# Editing a minibinder against a small secreted fungal protein

A loop tyrosine stands out on our target, a small secreted protein from leotiomyceta. Its broad ring offers a binder a surface to pack against, and other aromatic side chains lie nearby.

Target sequence: MQYSTILAILATATSSLAAPLASAQPTWTIQDFQRTCATDGTSCNYSYAINTNDGSAATKCTYTVTGTSADPAARKAYQDVSCGNYRIGSTWSGQFGADHGFQTLSVVNGAKIVYPAYTDAQLASGGVVKPDQSYEAQPWP

Starting minibinder, 78 residues: RLIRFPTEPFSEDSPVLTARLGGRPYVLFAEKAELIDGSYVVDGYVLRLDRDFDQKVLAKVTLIIEKDQASVIIEVDD

Here is the predicted structure of the unmutated complex.
């Protein structure tokens, strides 16, 4: 099933001095994202760092996801991977065909979440994704 | 259903926009974004993400995000 919508509505915000300004949500950067998979599809190794851009050291994340040749690791959903103070999940979609495969991660600490996303095309070489991608962290839960 | 995504965070290096509607998070993921004459032409996906990290892809979209545009509104069947 395929939906396409082109909708461009220009919305302007008017300033109000009656309410306090809300703080901007922090931006988290996922550094050096790399998924390296066995050619037989049985494993993928993940390596990246989580930078909250608040002056603290980035948190390094490494883990392995397993699969089979019939159910490849690159397409496996997973959750509850521990990485420092973070819990990591991921789902994969091939709903729009093999040439449009992508995975969406969830990276959550005790207060905030981001949803990093990468296409299979970005990850296919097993190389490090550059430039690094950043995301506005949202309240969690 | 109409979902408003603030576009202020969008850039070549920030390919995911988030919105909440009815207590649920939605994501606009730019699979491809090409800068043409100060605007991004975006090919991407709208997803709903649940608390258990399940995802549902609601739409594949092509749209334009102009520089300085505050938001984009996308209609999906959800």

All structures and binding effects here are computed, and none has been tested by experiment.

That tyrosine is target Tyr115, initially covered by binder Thr18, Pro25, Val27 and Leu49. The binder's strands also meet target Phe96, His100 and Phe102, while one of its loops runs alongside target Ser134. Each candidate is made from, and compared with, the best design so far, called the working design.

## V27T, D54T and V57I

With V27T, D54T and V57I installed, the binder is predicted to be far inferior, and we keep the starting design. Binder Val27 rests on target Tyr115, Val57 rests on target Phe96, and Asp54 grazes target Thr91. The candidate has no reliable placement, so its contacts are unknown. Putting a hydroxyl into the packing at position 27 may hurt, but the edits cannot be separated.

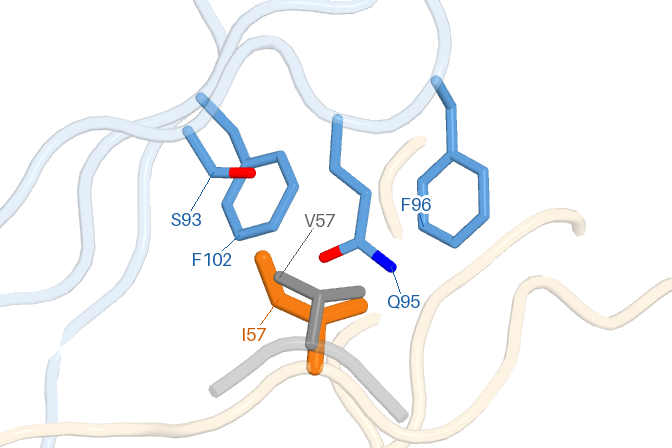
V57I, with the old side chain in gray, the new one in orange, and target Ser93, Gln95, Phe96 and Phe102 in blue. In every panel, a dashed line is a polar contact in that particular model; the description keeps to bonds found in a majority of the models.

## D13N, A59T and V72P

If D13N, A59T and V72P go ahead, the working design is expected to remain the better binder. Binder Asn13 preserves the packing on target Pro131 and the backbone hydrogen bond with target Ser134. Position 59 loses a faint touch on target Phe96, and the pose shifts. Position 72 has no stable target contact either way, but proline lacks a backbone NH and may disturb that strand.

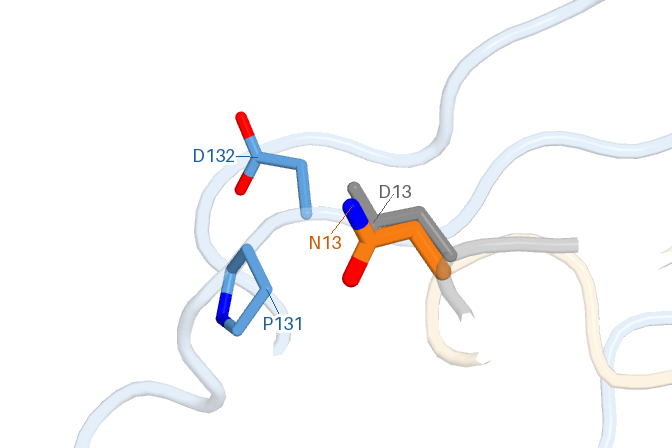
D13N beside target Pro131 and Asp132.

## E31D, K60Y and I64V

The E31D, K60Y, I64V candidate is one to drop, with much worse predicted binding. Shortening binder Glu31 turns its hydrogen bond to target His100 and its packing on target Thr119 into glancing contacts. Binder Tyr60 keeps target Phe96 but loses His100, and binder Tyr45 moves its hydrogen bond to that histidine's backbone. Position 64 stays off the interface. Disruption around the histidine is a plausible cause.

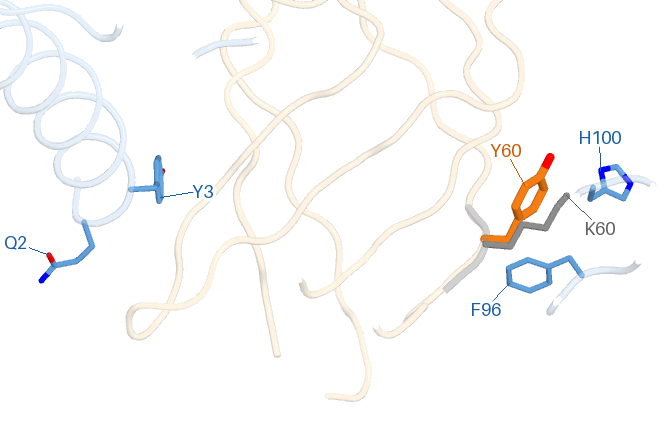
K60Y with target Gln2, Tyr3, Phe96 and His100.

## Y45I, L58Y and E66Q

With Y45I, L58Y and E66Q installed, modelled binding is far weaker, and no dependable complex emerges. Binder Tyr45 normally lies against target Phe96 and Phe102 and hydrogen-bonds to target His100. Isoleucine has neither its ring nor its hydroxyl. That makes Y45I the leading suspect, since binder Leu58 has no lasting target contact and Glu66 only brushes target Leu10.

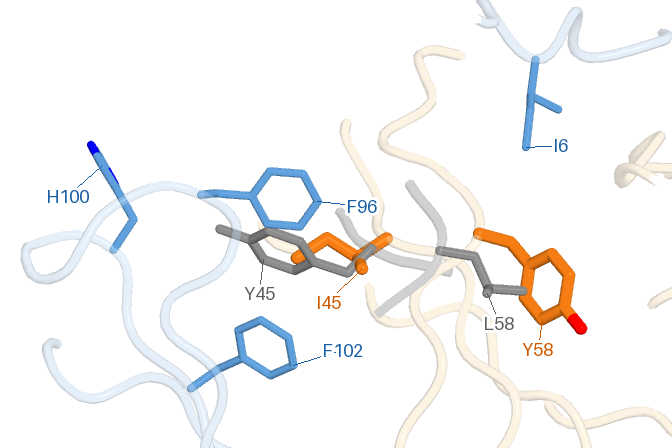
Y45I and L58Y with target Ile6, Phe96, His100 and Phe102.

## P25R, D54G and A70H

If P25R, D54G and A70H go ahead, the working design is predicted to be outperformed, so all three carry forward. Binder Pro25, on strand 3, sits against target Tyr115. Arginine instead reaches the target's C-terminus, lying on Trp140 and hydrogen-bonding to the backbone of Pro139 and Pro141. Its long chain and flat, donor-rich tip suit an aromatic ring flanked by backbone oxygens.

The pose shifts, and binder Val57 picks up target Gln95. Binder Gly54 still only grazes target Thr91, and position 70 remains out of steady contact. Arginine offers the most visible explanation, though it is not tested alone.

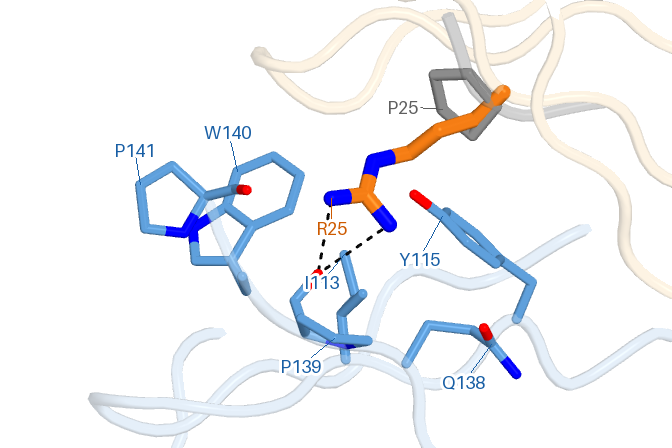
P25R with target Tyr115, Pro139, Trp140 and Pro141.

## K60W

The K60W candidate brings no clear predicted gain or loss, so lysine stays. Both side chains pack from binder strand 5 against target Phe96 and His100, and binder Tyr45 gains a hydrogen bond to that histidine's backbone. Lysine's methylene chain may already supply the packing this spot needs.

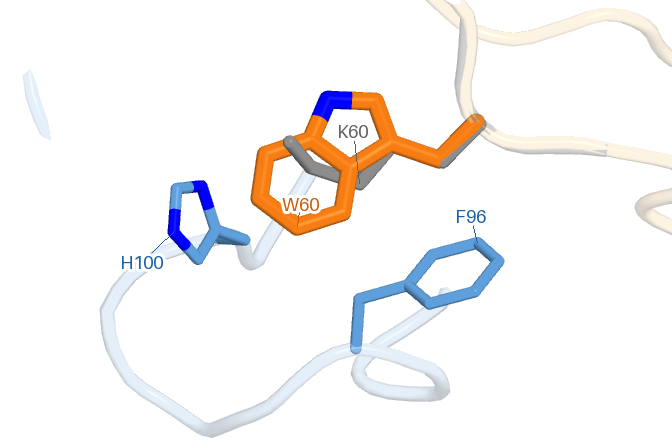
K60W beside target Phe96 and His100.

## E8I, Y45D and Q55Y

With E8I, Y45D and Q55Y installed, the binder is expected to be far inferior and cannot be placed with confidence. Binder Glu8 has no regular target contact to lose, whereas Gln55 hydrogen-bonds to target Thr104 and the backbone of target Thr91. Aspartate at 45 would put a charge where a ring meets target Phe96 and Phe102. That is probably costly, although Q55Y may contribute.

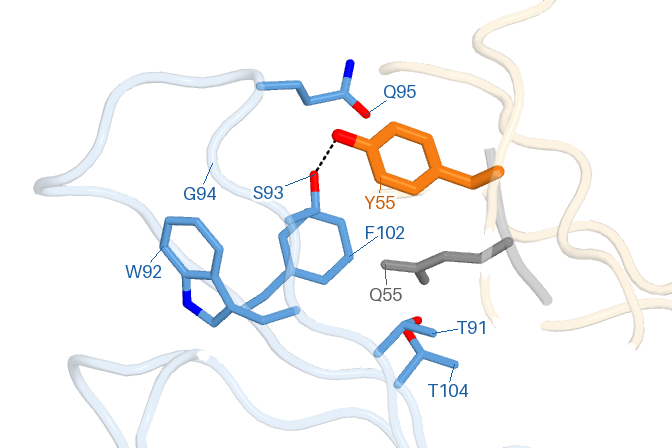
Q55Y with target Thr91, Ser93, Phe102 and Thr104.

## F53N

If F53N goes ahead, the working design is roughly matched in predicted binding, and we retain phenylalanine. Binder Asn53 keeps the packing on target Gln79, adds target Gly89, and hydrogen-bonds to the backbone of target Tyr78. Its own backbone bonds to target Thr91. Extra polar contacts need not help, perhaps because they replace bonds to water.

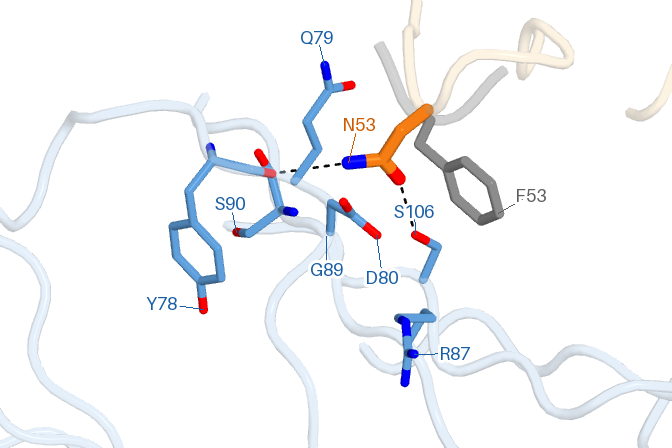
F53N with target Tyr78, Gln79, Gly89 and Ser106.

## S14Q, F53L and K60V

The S14Q, F53L, K60V candidate is dropped, as its computed binding is much poorer. Binder position 14 trades a hydrogen bond to the backbone of target Ser134 for simple packing. Leu53 scarcely reaches target Gln79, and the short Val60 keeps target Phe96 but loses His100. In the shifted pose, binder Tyr45 also loses its bond to that histidine. Any of these losses could matter.

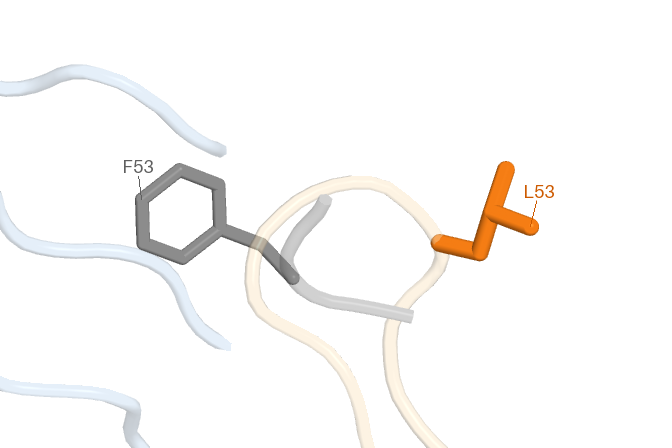
F53L, with the old binder laid onto the new pose and no target residue close enough to draw.

## F29M, E31R and D50P

With F29M, E31R and D50P installed, predicted binding falls sharply, leaving no trustworthy pose. Binder Phe29 spans target Phe102, Ala117, Tyr118 and Thr119, a surface that flexible methionine may fill poorly. Arginine at 31 reverses the charge beside target His100, and proline at 50, though off the interface, could distort binder strand 4.

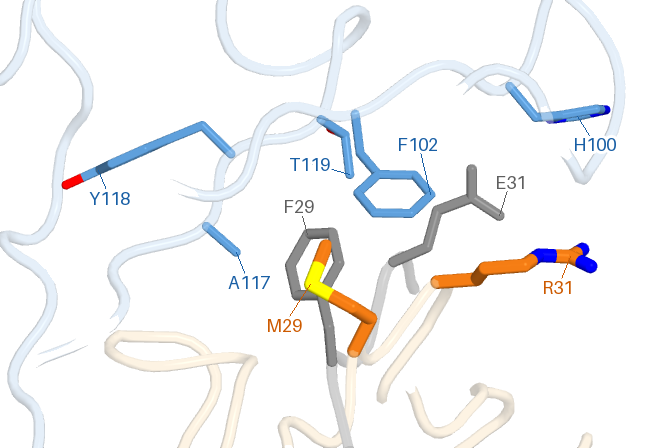
F29M and E31R with target His100, Phe102, Ala117, Tyr118 and Thr119.

## Q55F

If Q55F goes ahead, the working design is expected to be surpassed, and this edit carries forward. Binder Gln55 hydrogen-bonds to target Thr91 and Thr104. Phenylalanine bonds to Thr91 through its backbone and packs against target Thr104, Leu105 and Tyr115, suggesting that this patch rewards nonpolar coverage.

The pose adjusts too. Binder Phe53 gains a backbone hydrogen bond to target Ser106 and packing on target Ile113, and Thr18 regains target Tyr115, while Val57 leaves target Gln95. Here a single edit earns the credit.

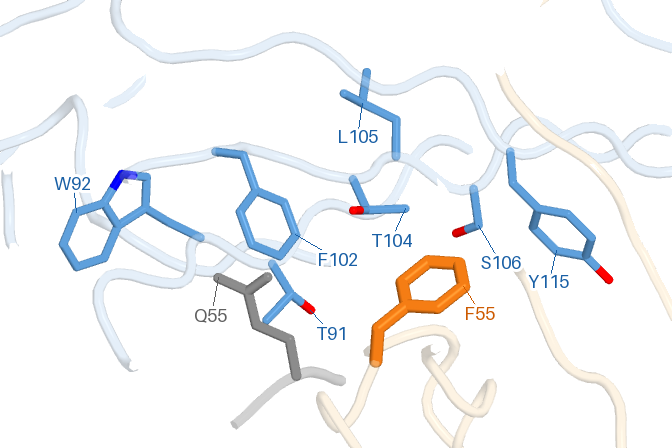
Q55F with target Thr91, Thr104, Leu105, Ser106 and Tyr115.

## V16Y, Y45M and K60W

The V16Y, Y45M, K60W candidate is set aside, with far weaker modelled binding and no reliable placement. Tyrosine may be too bulky where binder Val16 meets target Tyr135, and methionine at 45 removes the ring facing target Phe96 and Phe102. K60W alone is about neutral in an earlier design, so suspicion falls mainly on its companions.

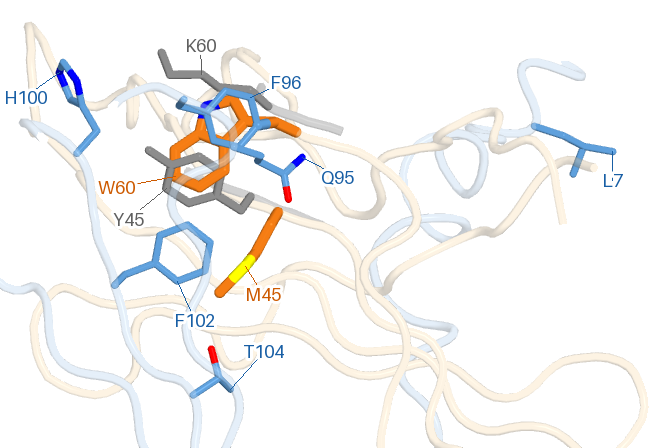
K60W and Y45M with target Phe96, His100 and Phe102.

## R25E, K60P and E75L

With R25E, K60P and E75L installed, the binder is predicted to be much worse. Binder Glu25 cannot donate arginine's hydrogen bonds to target Pro139 and Pro141, and only skims target Tyr115 and Trp140. Binder Arg20 picks up the Pro139 backbone, evidently without rescuing the candidate. Binder Pro60 loses target His100 and may strain its strand, while position 75 loses a faint contact with target Ile9.

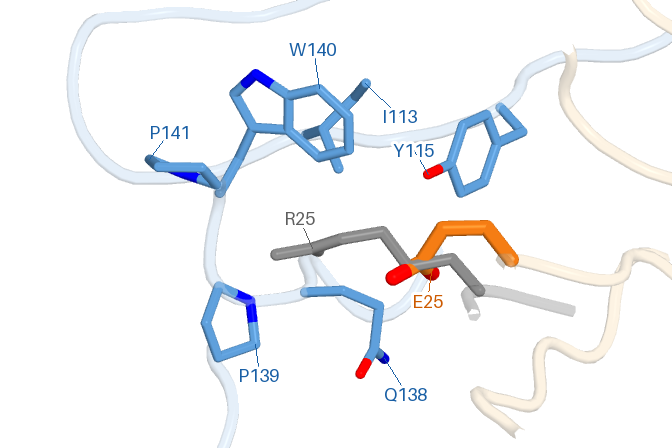
R25E with target Tyr115, Pro139, Trp140 and Pro141.

## P15A

If P15A goes ahead, the working design remains by far the better predicted binder. Binder Pro15 packs against target Gln133, whereas alanine merely brushes it and target Ala117 and Tyr135. Binder Asp13 and Ser14 both lose their hydrogen bonds to target Ser134, and Phe53 loses its bond to target Ser106. New packing by binder Phe53 and Phe55 does not compensate. Proline's ring probably holds the loop in shape for pairing with the target strand.

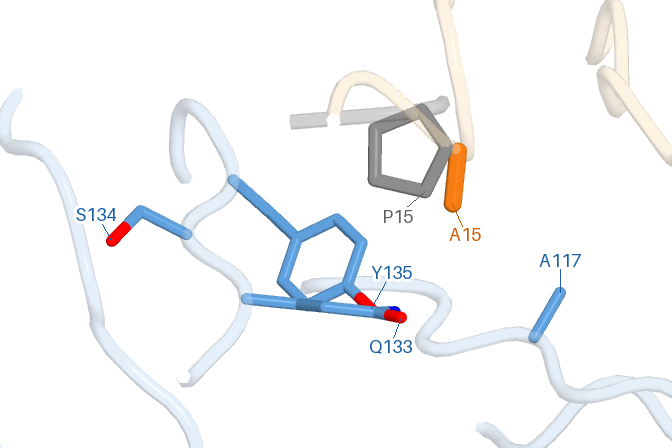
P15A with target Ala117, Gln133, Ser134 and Tyr135.

## L63V

The L63V candidate is about level in computed binding, so leucine stays. Binder Leu63 only grazes target Leu10, and valine makes no persistent contact, which fits a peripheral position. Binder Val57 also loses its packing on target Phe102, at no evident cost.

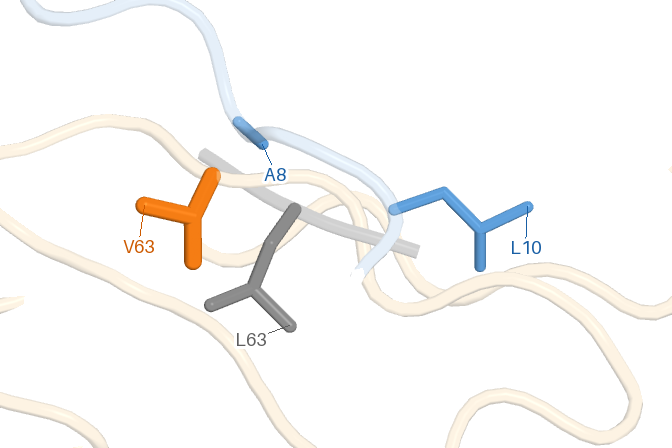
L63V near target Ala8 and Leu10.

## F29L, F55Y and V61A

With F29L, F55Y and V61A installed, the binder is expected to be far inferior. Binder Leu29 no longer reaches target Phe102, and Ala61 loses target Ala8. Binder Tyr55 gains a hydrogen bond to the backbone of target Tyr115 but gives up target Leu105. The pose moves, breaking the loop's bonds to target Ser134. New salt bridges from binder Arg20 and Arg25 to target Glu136 apparently cannot repay these losses.

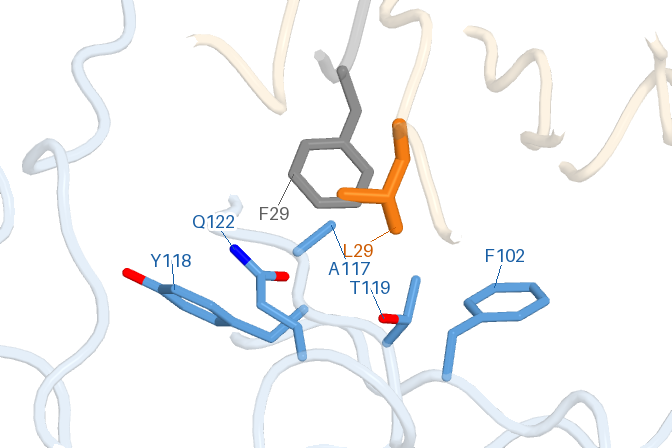
F29L with target Phe102, Ala117, Tyr118, Thr119 and Gln122.

## R25A, A59F and I74A

If R25A, A59F and I74A go ahead, the working design stays far ahead in predicted binding. Binder Ala25 rests on target Tyr115, giving up arginine's hold on the C-terminus. Phe59 only skims the target's N-terminal segment, and position 74 loses a light touch on target Ala8. The binder shifts, and its loop loses target Pro131 and Ser134 while forming other contacts. Removing arginine plausibly contributes, but the other edits may too.

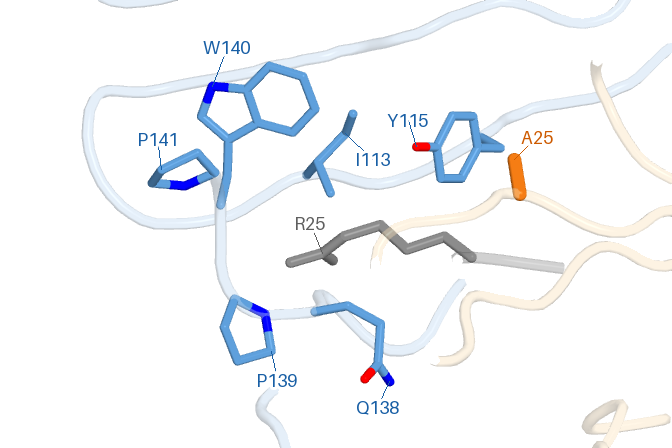
R25A with target Tyr115, Pro139, Trp140 and Pro141.

## E31D

The E31D candidate shows no real gain or loss in modelled binding, and glutamate stays. Binder Asp31 keeps target Thr119 but loses the hydrogen bond to target His100, while Val57 gains target Gln95. That bond seems dispensable here. The earlier decline with E31D, K60Y and I64V may therefore reflect the other edits, their combination or the different parent design.

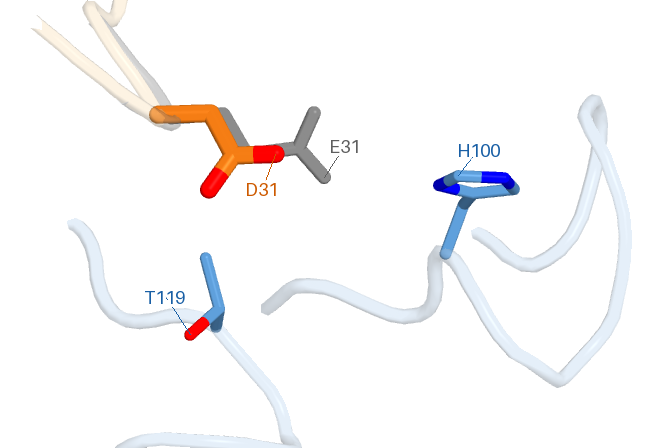
E31D beside target His100 and Thr119.

## The resulting design and what the target wants

The best design carries P25R, D54G, Q55F and A70H. It has a confidently modelled interface and is predicted to bind far better than the starting design.

Final sequence: RLIRFPTEPFSEDSPVLTARLGGRRYVLFAEKAELIDGSYVVDGYVLRLDRDFGFKVLAKVTLIIEKDQHSVIIEVDD

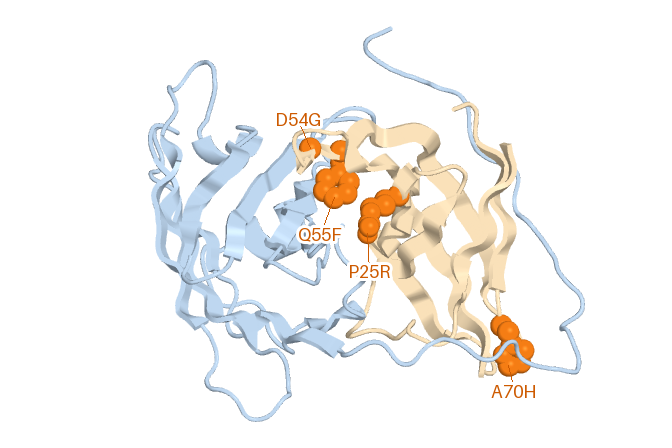
The whole final complex, with the target in pale blue, the binder in pale orange and the side chains that differ from the start as orange spheres.

The predictions favor aromatic and nonpolar side chains over target Phe96, Phe102 and Tyr115. Phenylalanine at binder position 55 has direct support. Binder Phe29 and Tyr45 also look worth preserving, though their replacements always come with other edits. Binder Val16, Val27, Leu47, Leu49 and Val57 supply the surrounding packing.

At the edges, the predictions favor proline at binder position 15, supporting the loop that pairs with target Ser134, and probably arginine at 25, reaching target Trp140 and the neighboring backbone. Position 60 appears to suit a side chain that spans target Phe96 and His100, as lysine and tryptophan do. Binder positions 31, 53 and 63 tolerate aspartate, asparagine and valine, respectively, in the designs where each is tried alone.

The models argue against loosening the loop at position 15 and, less directly, against removing the rings at 29 and 45, putting a short or acidic residue at 25, or adding prolines to strands. New hydrogen bonds or salt bridges alone are no assurance of stronger predicted binding.